Sequence edits in a minibinder against 50S ribosomal protein L11 methyltransferase

The target was the 50S ribosomal protein L11 methyltransferase from a Chloroflexota bacterium.

Target sequence: MKIDLYIARGDAIAEDALTVIAEGASSAGLDDAAIETIEVASDDEARALRCLGSPTIRVEGLDIEYGEREPPETTSGDRYYSTPEGWRRLPTAGMVAFAIRETRARLGGGS

Starting binder sequence: QDFEFELEEEIEVLEEAIARGKDIEYLEFFLHVNFQRFVRRIRRNFDPEEAEKLIERLIEIFEALYEAIRSR

Predicted structure:
């Protein structure tokens, strides 16, 4: 299962984002997750990559917050997630785990 | 300053939607989308230090809106 992390060039949050993704993947029983970090250097690159802000996290191409209902606007700027503890620059590991579990069910694991 | 006026008007629209009993899932999605739109507008129109101050205020406002949706 592939996880893509879109991070703005120079965004200090990158290491913490990788940590949260790894924790969510482990919680969902996905120890073989392939995490690719994609640097976004400009708003033009964000448009080409459909980056919804830094960090954007996609599991098998689907944004963990929006799923298939992504807004049309893109940006290389800061992104905030609505978490149970408030609006934060990072999702919770639980949000990542949930997205992985939904994706596994959707793909059927080979069914 | 113009941003603050626009934000107040959009908050009033959200408050009216909450009062009308709109679907909770719709309102939460609408908050997600609008929060990101405001952050982008702030970052484009203000210096980094000013932008951080405005985003802190935006967070406080949207947390109150989220609570209002949840407490219905």
């Amino acid at each position: 299962m592939k996880i893509d992390l879109y991070i703005a060039r120079g965004d200090a949050i990158a290491e913490d984002a990788l940590t949260v993704i790894a924790e969510g993947a482990s919680s969902a029983g996905l120890d073989d997750a392939a995490i690719e970090t994609i640097e976004v250097a400009s708003d033009d690159e964000a448009r080409a990559l459909r980056c919804l802000g830094s960090p954007t996290i996609r599991v098998e191409g689907l944004d963990i917050e929006y799923g298939e209902r992504e807004p049309p606007e893109t940006t290389s700027g800061d992104r905030y997630y609505s978490t149970p503890e408030g609006w934060r620059r990072l999702p919770t590991a639980g949000m990542v785990a949930f997205a992985i579990r939904e994706t596994r069910a959707r793909l059927g694991g080979g069914s | 300053q113009d941003f603050e006026f626009e934000l107040e008007e959009e908050i009033e629209v959200l408050e009216e939607a909450i009062a009308r009993g709109k679907d909770i899932e719709y309102l939460e999605f609408f908050l997600h989308v609008n929060f990101q739109r405001f952050v982008r507008r702030i970052r484009r129109n203000f210096d980094p230090e000013e932008a951080e101050k405005l985003i802190e205020r935006l967070i406080e406002i949207f947390e109150a809106l989220y609570e209002a949706i949840r407490s219905r």

All structures and effects on binding described here were computed, and none was measured.

Trial 1. The starting binder served as the first template and received E63->M in helix 3. Its placement on the target was uncertain, so E63 had no assignable contacts. The edit was predicted to weaken binding and was dropped. The variant could not be placed reliably either, which left the cost of trading a charge for a hydrophobic side chain unexplained.

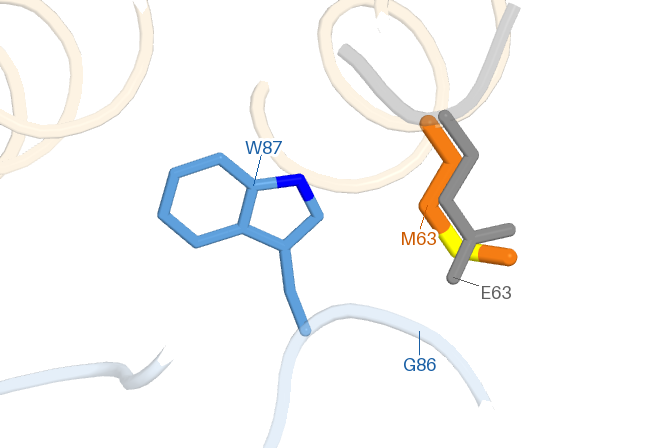
Binder edit E63->M with target G86 and W87, showing the old side chain in gray, the new one in orange and target residues in blue. Only one of the repeated predictions is pictured each time, with dashes for its possible hydrogen bonds; the text follows the consensus of the predictions, so the two can differ.

Trial 2. Helix 2 of the binder took F29->N, R37->M and R40->Q, at positions whose partners were still unknown. The combination was predicted to be harmful, and the template was unchanged. No clear binding mode emerged. An aromatic ring and two positive charges had gone at once, and their effects could not be separated.

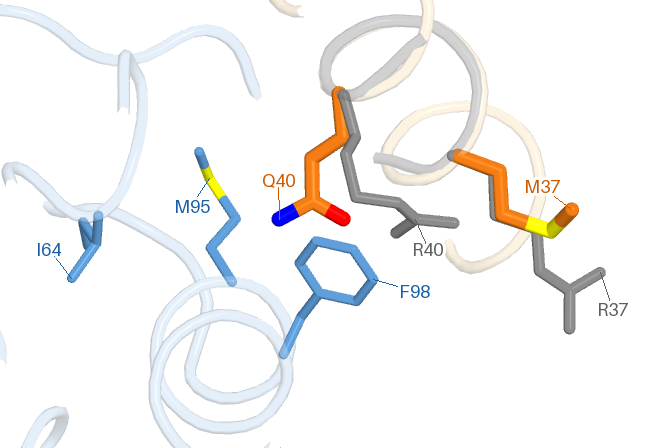
Binder edits R40->Q and R37->M with target I64, M95 and F98, the old binder superimposed on the new pose.

Trial 3. The edit F35->V replaced a helix 2 phenylalanine that had no established contacts. It was predicted to diminish binding and was not kept. Valine is smaller and less suited to a helix, which may have mattered, but the complex remained too uncertain to show a cause.

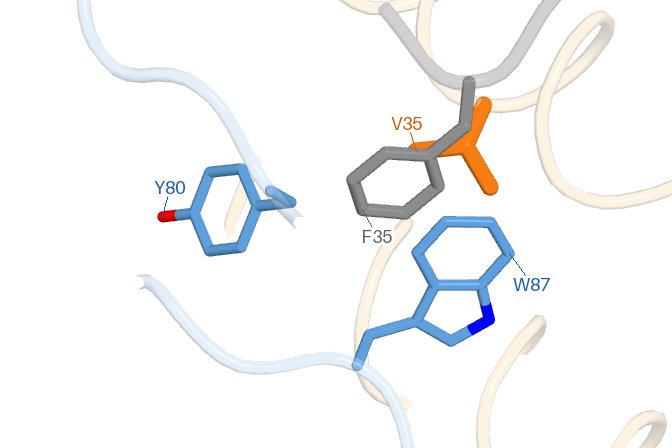
Binder edit F35->V beside target Y80 and W87.

Trial 4. V33->A in helix 2 was combined with F62->M and E63->T in helix 3, again without a dependable picture of what the old residues touched. Together they were predicted to weaken binding and were discarded. The binder's position stayed unresolved, so no contact could account for the result.

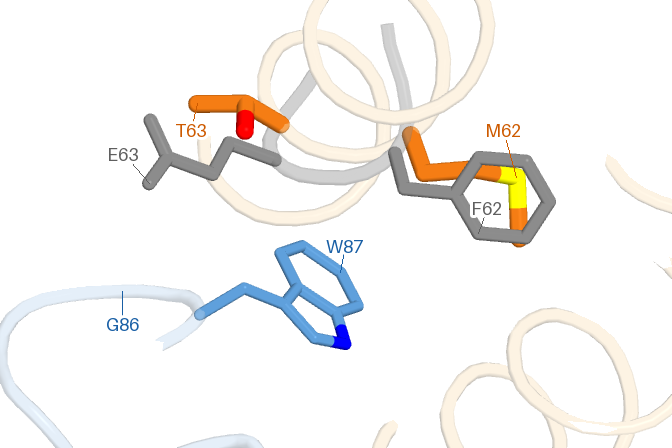
Binder edits E63->T and F62->M near target G86 and W87.

Trial 5. R40->K exchanged one basic residue for another in helix 2, where the arginine's partners were undefined. The edit was predicted to leave binding about the same, and the template retained R40. The variant also lacked a reliable placement, although a neutral result was consistent with the conserved charge.

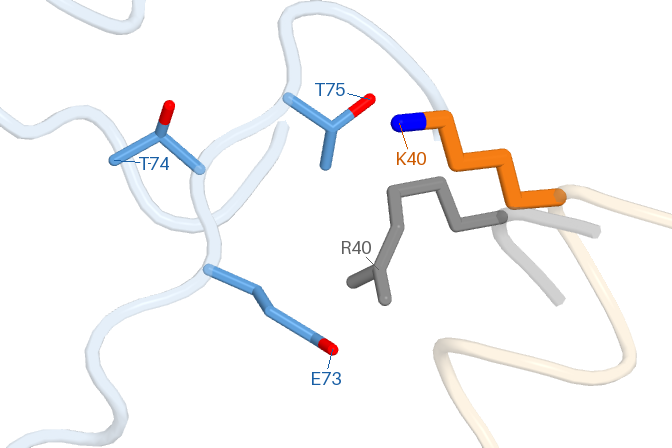
Binder edit R40->K with target E73, T74 and T75.

Trial 6. Y26->E put an acidic side chain in helix 2, in place of a tyrosine whose contacts were unknown. This was predicted to strengthen binding, and the variant became the template. The binder now had a well-defined position, in which E26 formed a salt bridge with R69 in a target loop. The pairing of opposite charges, which tyrosine could not offer, probably helped to locate the helix.

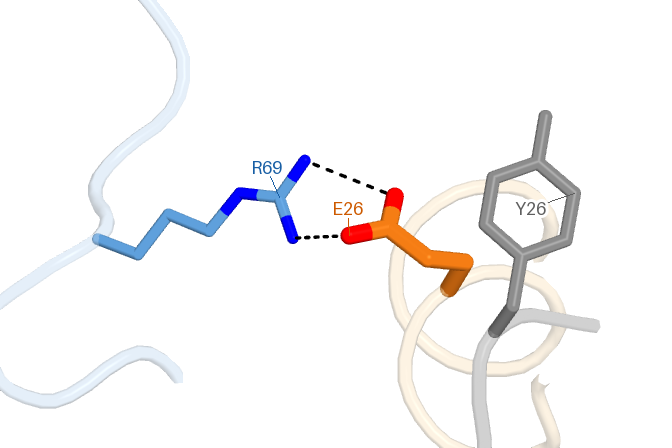
Binder edit Y26->E and target R69.

Trial 7. F29->L changed a helix 2 residue that lay against target Y66, R69 and P71. It was predicted to be very harmful and was rejected. With leucine, the binder no longer had a dependable placement. In this template, the broad phenylalanine ring apparently supplied packing that the smaller side chain could not replace.

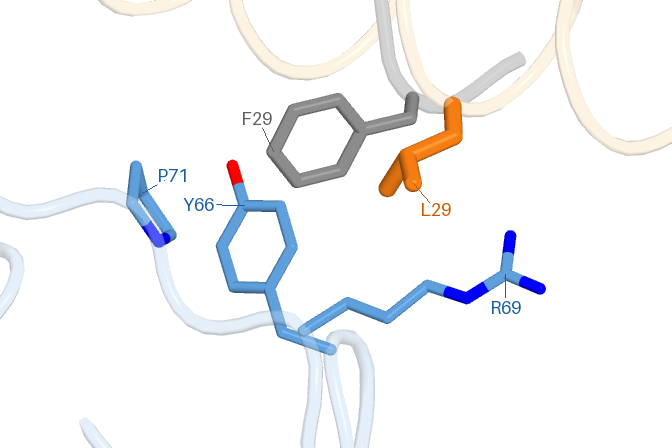
Binder edit F29->L with target Y66, R69 and P71.

Trial 8. The binder's own Y66, in helix 3, only grazed target S82 before the edit Y66->T. The change was predicted to boost binding and was carried forward. T66 made a hydrogen bond to target W87, suggesting that a short polar side chain fitted this site better than a bulky ring that made little contact.

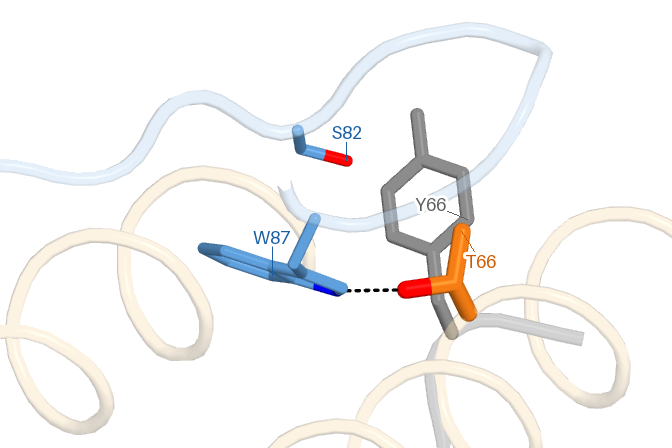
Binder edit Y66->T near target S82 and W87.

Trial 9. E26->P in helix 2 was paired with F62->I in helix 3. In the template, E26 formed the salt bridge with target R69, and F62 rested against target W87. The pair was predicted to weaken binding greatly, and neither edit was kept. The binding mode became uncertain again. Proline removes the charge and can distort a helix, while isoleucine lacks an aromatic face, so either edit could have been responsible.

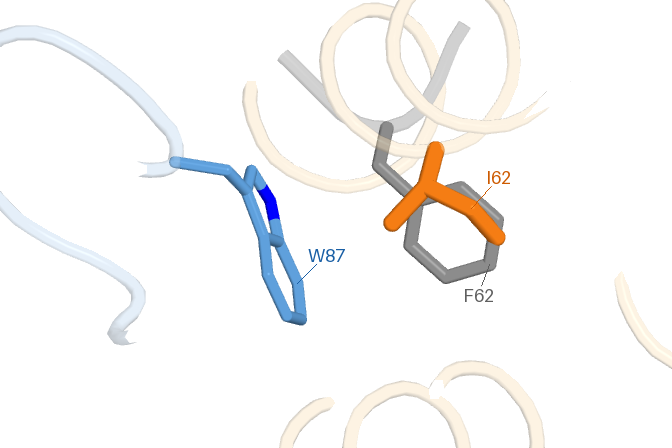
Binder edit F62->I beside target W87.

Trial 10. The edits were Q36->N in helix 2 and E63->G in helix 3. Q36 hydrogen-bonded to the backbone of target D78 and Y80 and lay against R79. Binder E63 touched target G86, hydrogen-bonded to the W87 backbone and formed a salt bridge with R88. The pair was predicted to be helpful and entered the template. N36 kept the contacts with target R79 and Y80, whereas G63 only brushed target W87. Elsewhere, binder H32 gained a hydrogen bond to target E65 and packing against S82. The local losses did not explain the improvement, but the shorter residues may have let the binder settle differently.

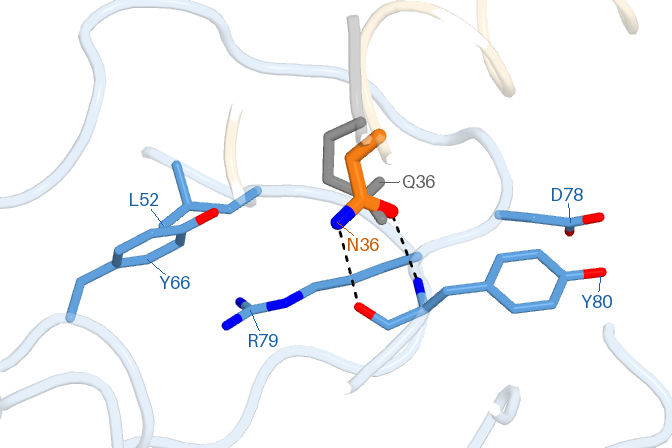
Binder edit Q36->N with target L52, Y66, D78, R79 and Y80.

Trial 11. V39->L in helix 2 accompanied I59->Y and T66->L in helix 3. V39 sat against target Y80 and I59 against target W87, to which binder T66 was hydrogen-bonded. These edits were predicted to diminish binding sharply and were abandoned. The variant could not be positioned with confidence. Larger side chains may have crowded the target's aromatic rings, and leucine could not make the threonine's side-chain hydrogen bond.

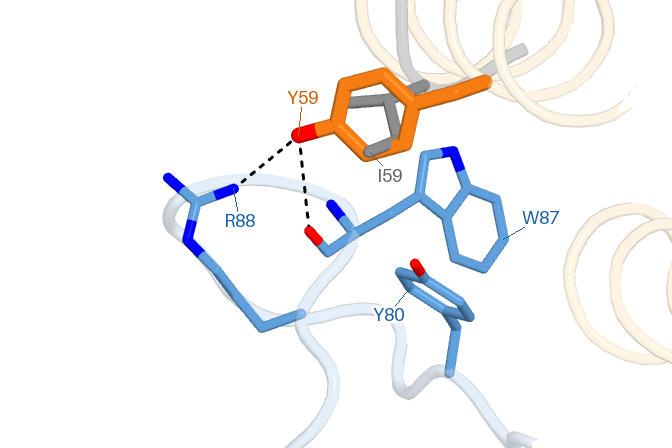
Binder edit I59->Y near target Y80, W87 and R88.

Trial 12. F29->L was tried again, now with H32->I and F35->M, all in helix 2. F29 contacted target Y66 and R69, and F35 contacted target Y80 and W87. H32 lay among target E65, Y66, S82 and W87, with a hydrogen bond to E65. The set was predicted to strengthen binding and was adopted. Each new residue kept the same packing partners, the hydrogen bond disappeared, and binder R40 gained contact with target E73. Since F29->L alone had been very harmful in the prediction for trial 7, its effect seemed to depend on context. The neighbouring edits, or those adopted in between, may have allowed leucine to fit.

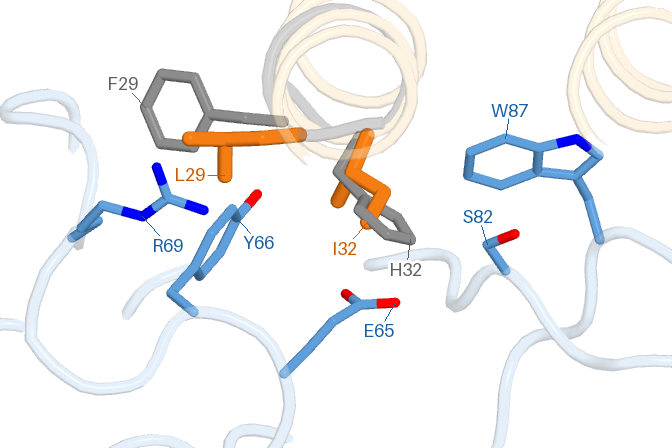
Binder edits H32->I and F29->L with target E65, Y66, R69, S82 and W87.

Trial 13. L14->V in helix 1 and R57->K in helix 3 altered residues with no persistent target contact. They were predicted to be harmless but brought no clear gain, so the template stood. Neither new residue engaged the target, and conservative changes away from the interface presumably had little to disturb.

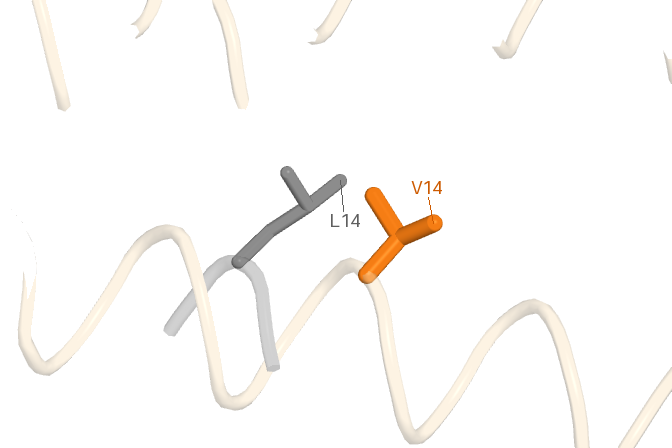
Binder edit L14->V, with no target residue near enough to be drawn.

Trial 14. E15->R and A17->T in helix 1 were made with R43->Q in helix 2 and E50->A in helix 3. Of the old residues, only R43 engaged the target steadily, through a salt bridge with D78. The group was predicted to boost binding and gave the next template. Q43 packed against target D78 and hydrogen-bonded to both its side chain and its backbone, while binder R44 gained a salt bridge with target D43. These contacts may have outweighed the lost charge pair. The other edits made no lasting contacts, but they left the binder less negative, so glutamine could not be given sole credit.

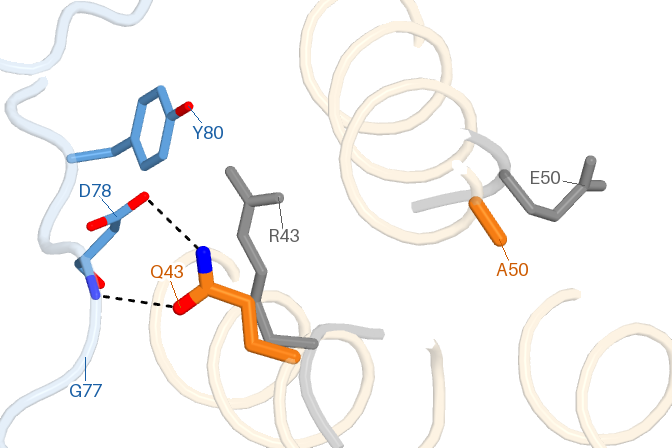
Binder edits R43->Q and E50->A with target G77, D78 and Y80.

Trial 15. Helix 2 received E26->I, L31->Y and R44->K, and helix 3 received I55->A. E26 and R44 formed salt bridges with target R69 and D43, respectively, while L31 lay against target W87 and I55 against target Y80. The combination was predicted to be very harmful and was set aside. Both salt bridges vanished, and Y31 and A55 made only glancing contact, although binder V33 now met target Y66. The loss probably reflected weaker charge pairing and packing together. Even lysine, which kept the positive charge, did not hold the bridge in this variant.

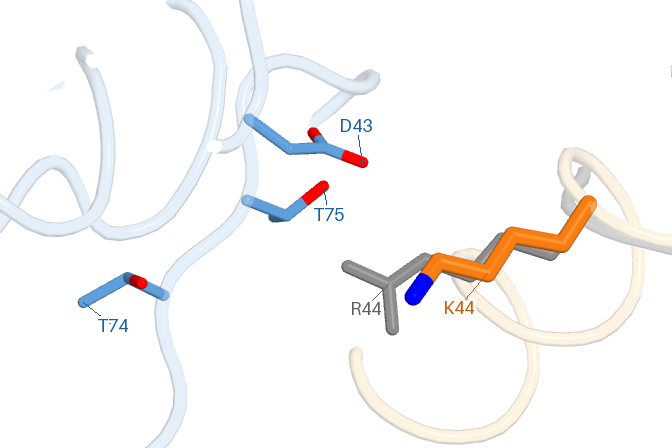
Binder edit R44->K near target D43, T74 and T75.

Trial 16. E26->P and R44->E in helix 2 were joined by F62->M and T66->V in helix 3. The first two positions held the salt bridges with target R69 and D43. F62 packed against target W87 and made a backbone hydrogen bond to it, and T66 also hydrogen-bonded to that residue. The edits were predicted to weaken binding severely and were not retained. P26 had no steady partner, and E44 brought a negative charge close to target D43. M62 preserved the phenylalanine's contacts, while V66 touched target W87 without a hydrogen bond. Lost charge pairs and added repulsion were plausible causes, though no edit was tested alone.

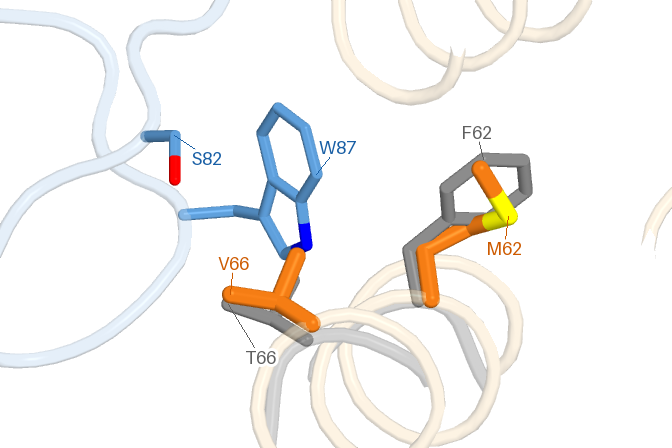
Binder edits F62->M and T66->V with target S82 and W87.

Trial 17. I32->E and R40->Y in helix 2 were combined with F62->Y and T66->I in helix 3. I32 nestled among target E65, Y66, S82 and W87, and R40 lay along target E73 and T75. F62 and T66 engaged target W87 as before. This set was predicted to diminish binding, and the template was kept. E32 sat near the like-charged target E65 and lost contact with Y66 and S82, while Y40 retained only target T75. Y62 kept the earlier contacts, but I66 traded a hydrogen bond for packing. Binder V33 gained contact with target Y66, whereas binder L29, L31 and R70 lost their contacts with target R69, W87 and the T83 backbone, respectively. Repulsion at position 32 may have contributed to this wider loosening.

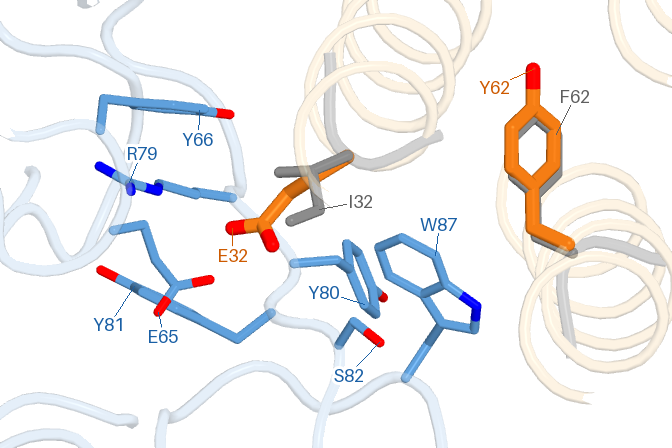
Binder edits I32->E and F62->Y with target E65, Y66, R79, Y80, Y81, S82 and W87.

Trial 18. F30->V changed a helix 2 residue that had no consistent contact with the target. It was predicted to have little effect on binding and was not adopted. V30 likewise stayed out of the interface, which probably explained why the ring could be spared.

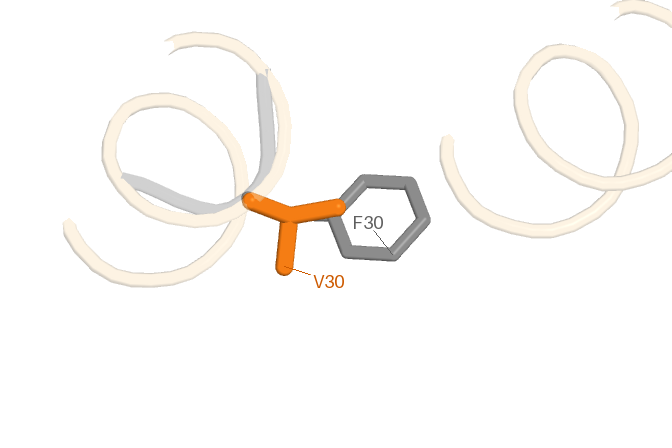
Binder edit F30->V, with no target residue close enough to appear.

The best design was the template produced in trial 14, which was predicted to bind far more strongly than the starting binder and had a confidently modelled interface. It carried E15->R, A17->T, Y26->E, F29->L, H32->I, F35->M, Q36->N, R43->Q, E50->A, E63->G and Y66->T.

Final binder sequence: QDFEFELEEEIEVLRETIARGKDIEELELFLIVNMNRFVRRIQRNFDPEAAEKLIERLIEIFGALTEAIRSR

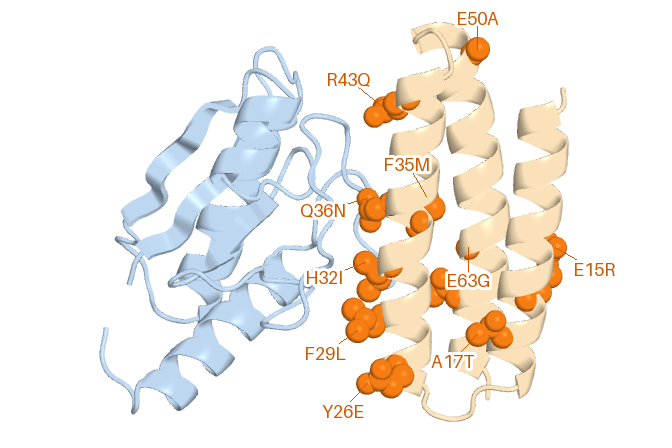
The whole final complex, with the target in pale blue, the binder in pale orange and side chains that differ from the start as orange spheres.

The predictions favored a binder whose helices 2 and 3 presented a hydrophobic face to the target's aromatic loop residues Y66, Y80 and W87. Binder L29 and I32 covered target Y66, while M35, V39, I55 and I59 met target Y80. Binder L31, I32, M35, I59 and F62 surrounded target W87, and V33 rested on target P71. Most of these side chains were nonaromatic and of moderate size, although leucine at position 29 was favored only alongside other edits.

Around this face, the predictions favored complementary charges: an acid at binder position 26 for target R69, and arginines at 37 and 44 for target E73 and D43. Neutral polar side chains supplied hydrogen bonds, from N36 to the target Y80 backbone, from Q43 to target D78 and from T66 to target W87. Binder R40 lay along target E73 and T75, and R70 bonded to target S82 and the T83 backbone. E26 and T66 had the clearest support, as each improved the prediction in a single edit. The predictions disfavored valine at position 35 and methionine at 63 in the starting binder. They also disfavored combinations that removed the salt bridges at 26 and 44, put proline at 26, placed acids at 32 or 44, made position 66 hydrophobic, or changed the bulk at 31, 39, 55 and 59, though the cost of each change alone remained unknown.